Interviewer: The target is a BRCT domain-containing protein from Treponema sp.

Target sequence: MIAVIIAESEDYIKELSQKLDDEGLKIIRYTWLLKALDNLEEINPQRIYVNALDYPRHWKTLVQYTRGNFIEKKPEFFLYQIDNFDEEEREKAKCLDVKLIADVKSLRKIEQSLVMINPHTKKLILGTVSLLKNKSIVFNCEQNESVLCLKPSDLIQKAVLKKNKAISEPVLKISSISQKTLHLEML

Starting minibinder: GRTYRLNLSLSELYEAIVILLEALERREENGEESALTLEQFMQKLKDELGLPDDVEFDPESEEFIEAMVRMHKNDPDFPDRVAAILQKLLQ

Predicted structure:
């Protein structure tokens, strides 16, 4: 069984590929929609996954083209990264019998998480790690209140970091703050 | 203006509980001191969730997740009370 993924962005490709591999599907990826179209009949896939952010209008053309060209069993179509779909787009997908992966975030394996205490307010800082490289962390706070009274060079001494199943309790220095984004350095 | 309080999403509270449980397990294995023992931390969370004492503490269980959903939906102070437990552990 073959699944085709059509996406320019690398976002969620690893997660989607792992899920499909666990289901026993072989994966072929295209970064160019037109190249995928040229090969779909020969591949004869069971499923086609399209990143809707990469192809916000062209996914409709792909679906209609495929439906016109497959005589036997038609592939199932899936769209992901559909958070920005309005009601009109969702209704169009329903009319075209295209399945929406509404919880694309569930494809994401949470390998990095961080919990901290604001040293001034003594309140929890929760959010998401968007980058962890060497000793640098970029952290997006869930709430505006999380950054109250924080300043560059402040030390966060009460933190728990999970990285690849390993737990550590680093001391973090705030390098910079931009709205709800903290740039942190592990000491 | 509106009253500000910590409006934690259910998923972020749940993740914080899990990661701090793991951190406390690590601290106890290493002989490190904490403001709460593992048993105290688990019991405080069971109390906040309304789970009976004879129910095993298991964050992955259906009972635990249903209690989290119920309390988060029905009690506007629940996130702050859980956050206080988590904050005490990190003190």
């Amino acid at each position: 069984m073959i699944a085709v993924i059509i996406a320019e962005s690398e976002d969620y490709i690893k997660e989607l590929s792992q899920k499909l591999d666990d289901e026993g599907l072989k994966i072929i990826r295209y970064t160019w929609l037109l190249k995928a179209l040229d090969n779909l009949e020969e591949i004869n896939p069971q499923r086609i996954y399209v990143n809707a952010l990469d192809y916000p209008r062209h996914w409709k053309t792909l679906v209609q083209y495929t439906r016109g060209n497959f005589i036997e069993k038609k592939p199932e179509f899936f769209l992901y990264q559909i958070d920005n779909f309005d009601e009109e787009e969702r209704e169009k997908a329903k009319c075209l019998d295209v399945k929406l992966i509404a919880d694309v975030k569930s494809l994401r394996k949470i390998e990095q998480s961080l919990v901290m205490i604001n040293p001034h307010t003594k309140k929890l800082i929760l959010g998401t790690v968007s980058l962890l490289k060497n000793k640098s962390i970029v952290f997006n706070c869930e709430q505006n209140e999380s950054v109250l009274c924080l300043k560059p060079s402040d030390l966060i001494q009460k933190a728990v970091l999970k990285k690849n199943k390993a737990i550590s309790e680093p001391v973090l220095k705030i390098s910079s703050i931009s709205q709800k984004t903290l740039h942190l350095e592990m000491l | 203006g509106r009253t500000y309080r910590l409006n934690l999403s259910l998923s972020e509270l749940y993740e914080a509980i899990v990661i701090l449980l793991e951190a406390l397990e690590r601290r106890e294995e290493n002989g490190e001191e904490s403001a709460l023992t593992l048993e105290q931390f688990m019991q405080k969370l069971k109390d906040e969730l309304g789970l009976p004492d004879d129910v095993e503490f298991d964050p992955e269980s259906e009972e635990f997740i249903e209690a989290m959903v119920r309390m988060h939906k029905n009690d506007p102070d629940f996130p702050d009370r859980v956050a206080a437990i988590l904050q005490k552990l990190l003190q």

Designer: All structures and outcomes here come from computation, with nothing measured by experiment.

Interviewer: The first variant is Glu15→Asp + Leu90→Asp. The binder's Glu15 grazes the target's Ile110 and Ser113, and its Leu90 rests on Ile117. What happens?

Designer: It scores below the starting design, with no reliable pose. A charge facing hydrophobic Ile117 is a plausible cost, but shortening residue 15 could matter too.

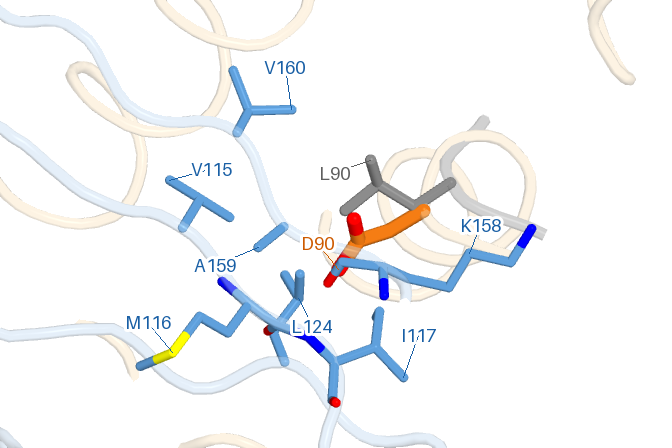
Leu90→Asp near the target's Ile117 and Leu124, with the old side chain gray, the new one orange and target residues blue. Only one of the repeated predictions is pictured each time, with dashes for its possible hydrogen bonds; a bond that most other predictions lack is treated as absent in the text.

Interviewer: What about Tyr4→His + Leu20→Tyr? Tyr4 lies against the target's Glu145, and Leu20 against its Val160.

Designer: Predicted affinity is lower, and the binder's placement is uncertain. Tyrosine may be too bulky beside Val160, though the two replacements can't be separated.

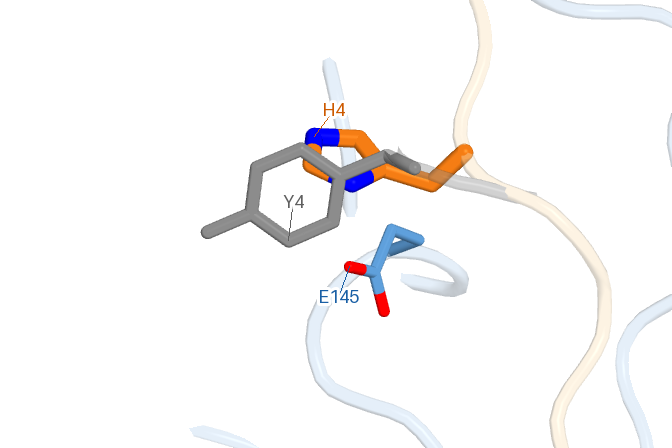
Tyr4→His beside the target's Glu145.

Interviewer: Then Ile19→Glu. Ile19, in the binder's first helix, touches the target's Ser113, Val115, Val160, Leu161 and Lys162.

Designer: This scores below the start and yields no trustworthy pose. Burying a carboxylate against that largely hydrophobic patch probably costs more than nearby Lys162 could repay.

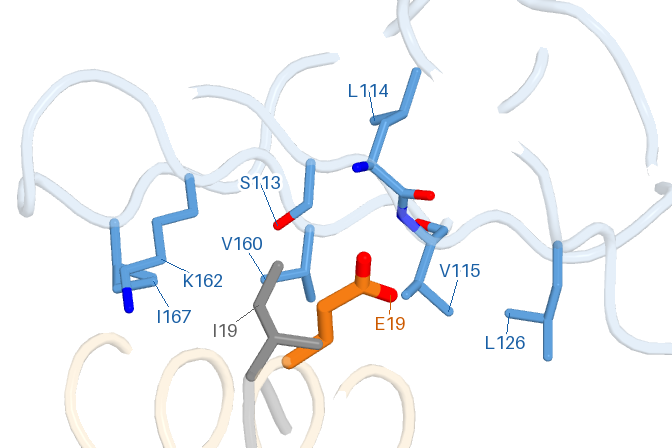
Ile19→Glu among the target's Ser113, Val115, Val160 and Lys162.

Interviewer: And Glu66→Arg, in the third helix, where the glutamate has no lasting contact with the target?

Designer: Predicted affinity is about the same. Arginine finds no consistent partner either, which may be why reversing the charge matters little. The starting design stays.

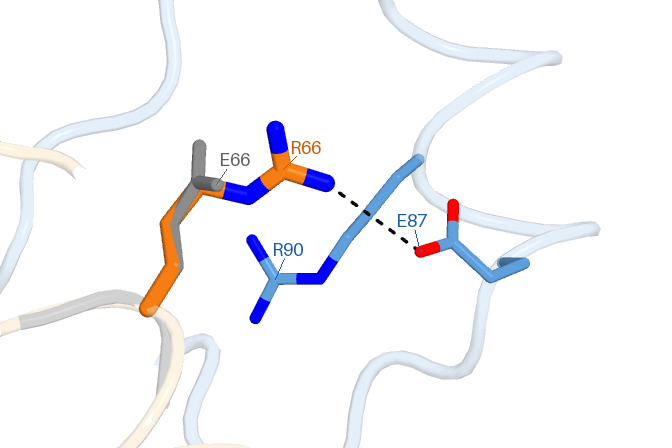
Glu66→Arg with the target's Glu87 and Arg90.

Interviewer: Leu6, in the binder's opening loop, leans on the target's Gln143. How does Leu6→Tyr fare?

Designer: It scores level with the start and isn't kept. Tyrosine lies against the target's Lys123 and Leu124 and hydrogen-bonds to the Leu124 backbone. However, the binder's Ser9 loses its hydrogen bonds to Glu142, so gain and loss may cancel.

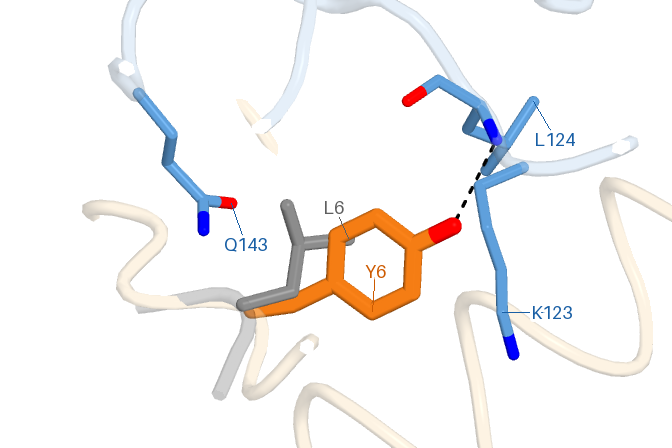
Leu6→Tyr near the target's Lys123, Leu124 and Gln143.

Interviewer: Glu22, in the first helix, forms a salt bridge with the target's Lys162 and touches Ile167. What does Glu22→Arg do?

Designer: Predicted affinity is higher, making this the best design so far. Arginine keeps the Ile167 contact but sits near the like charge of Lys162. The binder's Glu15 now takes over the salt bridge and also meets Ser113, while its Glu12 moves from Leu126 to Thr128. Lys162 may simply pair better with Glu15.

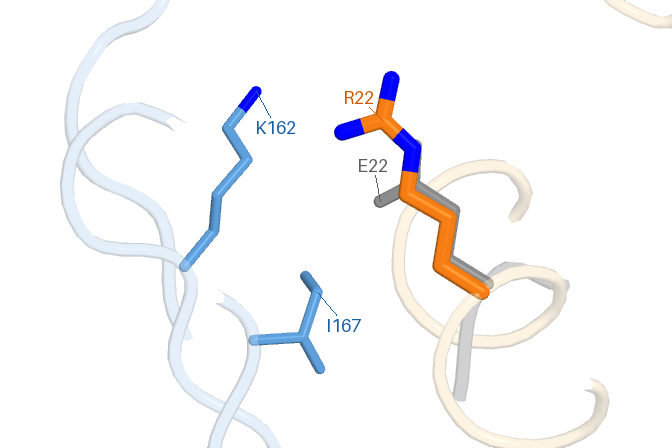
Glu22→Arg beside the target's Lys162 and Ile167.

Interviewer: On that design comes Glu12→Gly + Glu29→Lys + Gln87→Glu. Glu12 touches the target's Gly127, Thr128 and Glu142, and Glu29 has no regular partner. Gln87, in the fourth helix, contacts Ile117, Lys123 and Leu124 and hydrogen-bonds to the Leu124 backbone.

Designer: It scores above the best design so far, and all three carry forward. The pose shifts, Gly12 only brushes the target, Lys29 stays free, and the binder's Glu87 keeps the glutamine's contacts. Its Arg22 is no longer close to Lys162, though its Glu66 loses a salt bridge with the target's Arg90. Removing an acid beside Glu142 could help, as could adding one near Lys123, but neither is isolated.

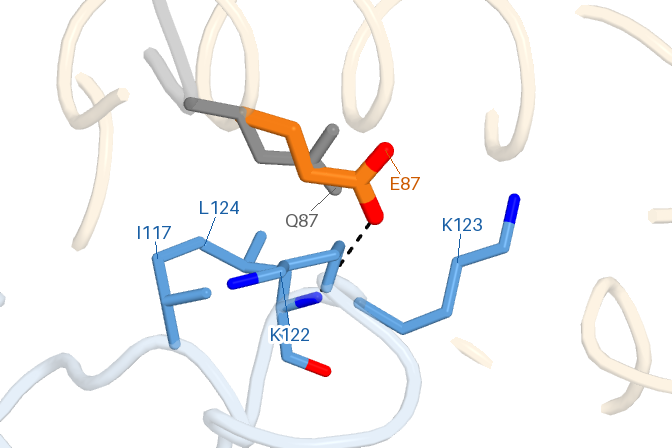
Gln87→Glu near the target's Ile117, Lys123 and Leu124.

Interviewer: Next is Tyr14→His + Glu60→Arg, in the first helix and a loop. Neither old residue holds on to the target.

Designer: There is little change in predicted affinity, so neither is kept. In a shifted pose, His14 skims the target's Ser106 and Arg60 its Lys19. The binder's Val69 gains a contact with Ala102, while its Lys73 approaches the positive Arg90, perhaps offsetting that.

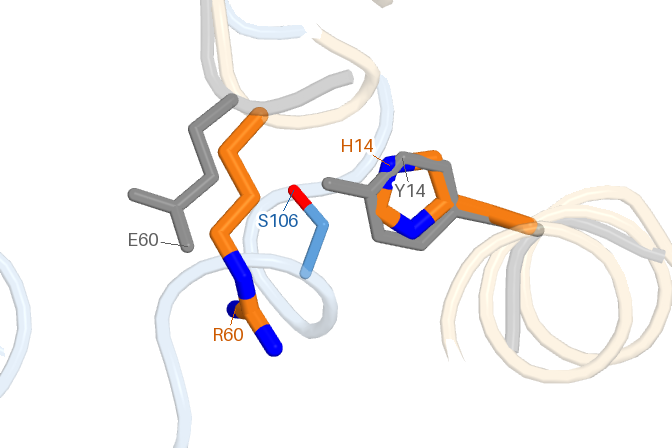
Tyr14→His + Glu60→Arg, with the target's Ser106.

Interviewer: How about Tyr4→Trp + Glu60→Gln? Tyr4 now just reaches the target's Lys123, and Glu60 remains unpaired.

Designer: That scores below the best design so far. The pose moves, with tryptophan against the target's Glu145 and Gln60 still free. The contacts don't explain the drop.

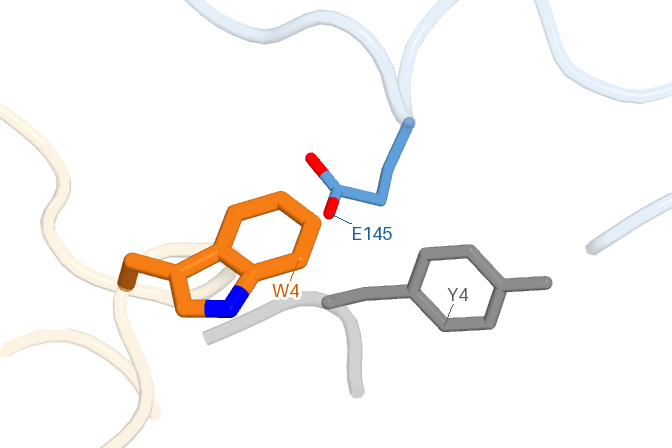
Tyr4→Trp beside the target's Glu145.

Interviewer: Take Arg26→Ala + Glu60→Phe + Glu87→Ala. Arg26 forms a salt bridge with the target's Glu169, and Glu60 has no partner. The binder's Glu87 lies on Ile117, Lys123 and Leu124, with its hydrogen bond to the Leu124 backbone.

Designer: Predicted affinity is much lower. Ala26 and Phe60 make no lasting contact, and Ala87 hardly reaches the target. As the pose shifts, the binder's Glu15 loses Lys162, Ile19 loses Val115, and Arg22 loses a hydrogen bond to the Lys165 backbone. Removing two polar anchors together is the likely cause, with their shares unknown.

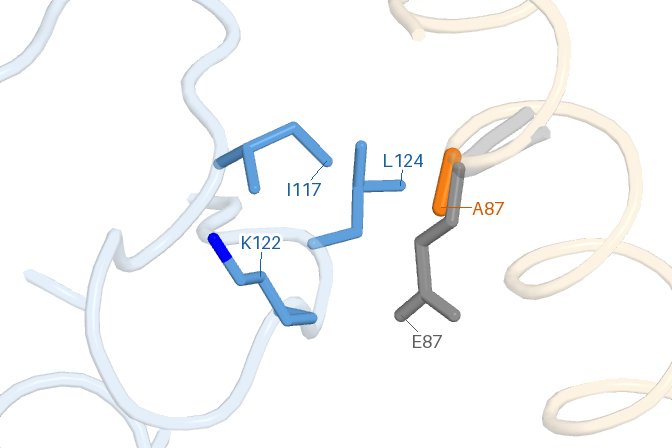
Glu87→Ala near the target's Ile117, Lys122 and Leu124.

Interviewer: Ser9, just before the first helix, hydrogen-bonds to the target's Glu142 through both backbone and side chain. What comes of Ser9→Arg?

Designer: It scores far below the best design so far. Arginine keeps the backbone bond and makes a salt bridge with Glu142, but the binder shifts. Its Glu15 loses Ser113 and Lys162, and its Arg22 loses the Lys165 backbone. Fitting in the long side chain seems to disturb contacts further along the helix.

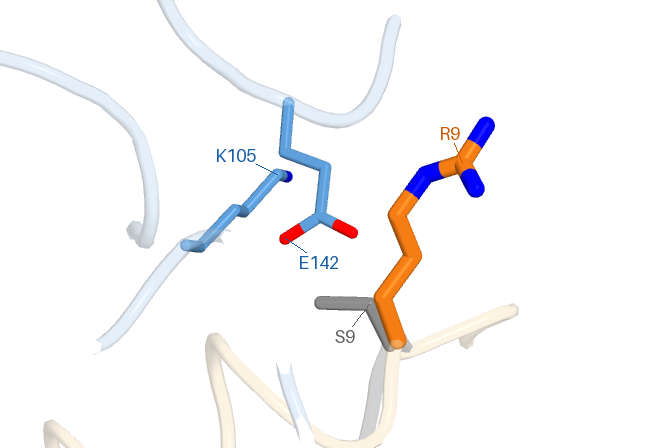
Ser9→Arg with the target's Lys105 and Glu142.

Interviewer: And Leu6→Val + Arg27→Tyr? Here Leu6 makes a backbone hydrogen bond with the target's Gln143, and Arg27 a salt bridge with Glu169.

Designer: Predicted affinity is far lower, and no dependable pose emerges. Tyrosine cannot supply the positive charge for Glu169, and branched valine might distort the loop. Either could be responsible.

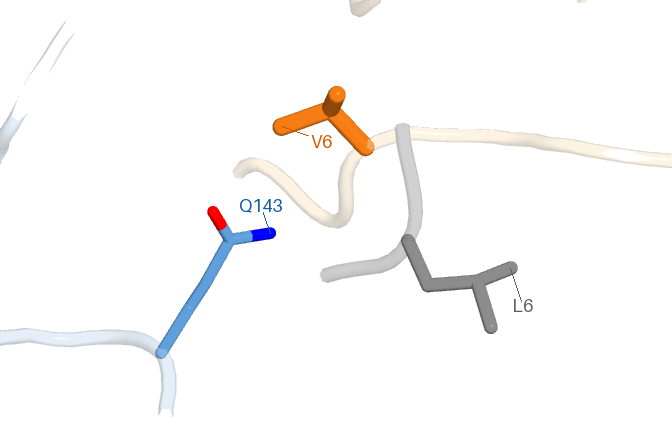
Leu6→Val beside the target's Gln143.

Interviewer: Now Glu28→Ala + Glu66→Arg. Neither glutamate is in steady contact with the target.

Designer: This scores above the best design so far, and both replacements stay. Neither new residue has a stable contact, so the interface offers no clear explanation. Glu66→Arg alone was neutral earlier, so the gain may involve Ala28 or the changed background.

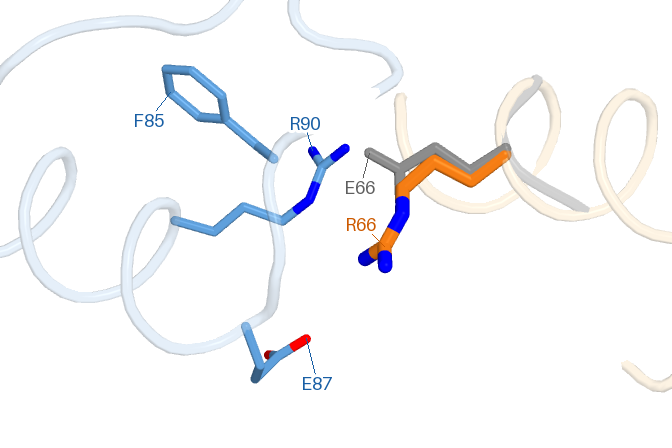
Glu66→Arg with the target's Phe85, Glu87 and Arg90.

Interviewer: What about Leu6→Tyr + Leu13→Ser + Tyr14→Val? In this design Leu6 touches the target's Glu145, Leu13 its Leu126, and Tyr14 its Val104 and Leu107.

Designer: Predicted affinity drops a long way. Tyr6 again reaches Lys123 and Leu124, but Ser13 and Val14 lose touch with the target, and the binder's Arg22 loses the Lys165 backbone. Since Tyr6 alone was neutral, I suspect the smaller helix residues, which give up hydrophobic contact and may loosen the fold.

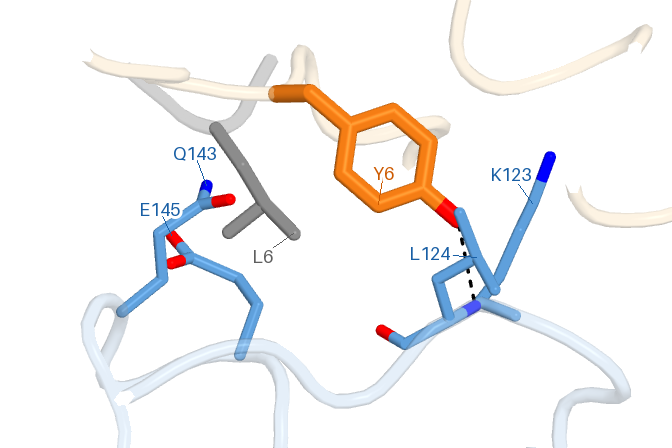
Leu6→Tyr near the target's Lys123, Leu124, Gln143 and Glu145.

Interviewer: Ser11, early in the first helix, rests against the target's Leu107. What does Ser11→Glu give?

Designer: Higher predicted affinity, so it becomes the best design so far. Glutamate touches the same leucine, and the contacts don't account for the gain. An acid near the start of a helix often stabilizes it, which may apply here.

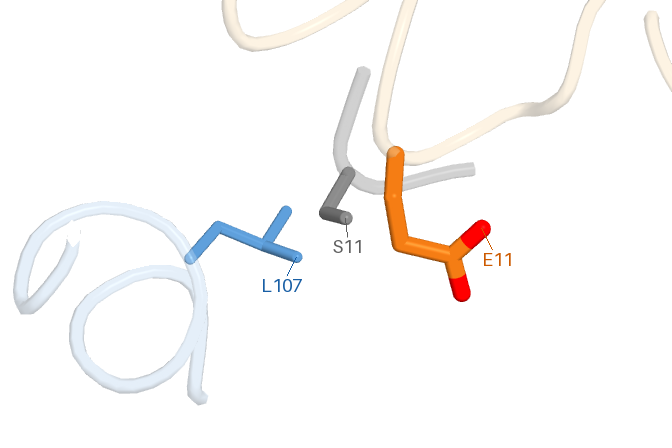
Ser11→Glu beside the target's Leu107.

Interviewer: Then Thr3→Ser + Leu6→Tyr, both in the opening loop. At this point neither old residue has a persistent target contact.

Designer: It scores above the best design so far, and both are kept. Ser3 stays free, while Tyr6 meets the target's Lys123 and Leu124 and bonds to the Leu124 backbone. The binder's Tyr4 gains Lys123, Gln143 and Leu148, although Leu13 loses Leu126 and Ala16 loses Val115. Unlike with Tyr6 alone, Ser9 keeps its bonds to Glu142. The loop probably sits better, but Ser3 or the earlier replacements may contribute.

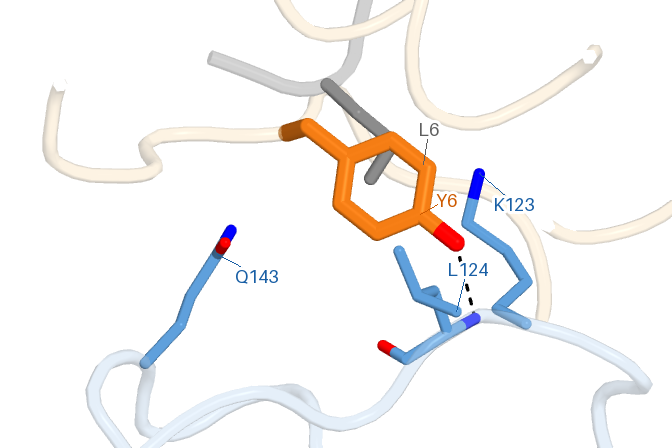
Leu6→Tyr with the target's Lys123, Leu124 and Gln143.

Interviewer: Which design is the best overall?

Designer: That one. It scores far above the start, with a confidently predicted interface, and carries Thr3→Ser + Leu6→Tyr + Ser11→Glu + Glu12→Gly + Glu22→Arg + Glu28→Ala + Glu29→Lys + Glu66→Arg + Gln87→Glu.

Final sequence: GRSYRYNLSLEGLYEAIVILLRALERRAKNGEESALTLEQFMQKLKDELGLPDDVEFDPESEEFIRAMVRMHKNDPDFPDRVAAILEKLLQ

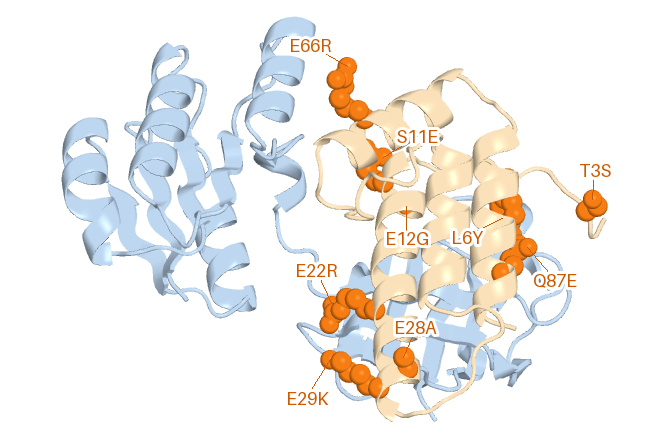
The final complex, with the target pale blue, the binder pale orange and side chains that differ from the start as orange spheres.

Interviewer: So what does this target want from a binder?

Designer: The predictions favor a hydrophobic center, with the binder's Ile19 and Leu20 on the target's Val115 and Val160, and Leu86 and Leu90 on Leu124 and Ile117. Around it, they favor an acid at binder position 15 for Lys162, arginines at 26 and 27 for Glu169, and Arg22 along Ile167.

In the opening loop they favor a small hydrogen-bonding residue at 9 for the target's Glu142 and, in the final context, tyrosines at 4 and 6 against Lys123. The binder's Tyr6 and Glu87 both bond to the Leu124 backbone. At the edge of the final model, its Glu60, Glu62 and Arg66 pair with the target's Lys19, Arg90 and Glu87, respectively.

The predictions argue against an acid at binder position 19 and against arginine at 9, even though it makes a salt bridge. Less firmly, because those replacements came in groups, they also disfavor charge at 90, shrinking 13, 14 or 87, and losing either arginine that faces the target's Glu169.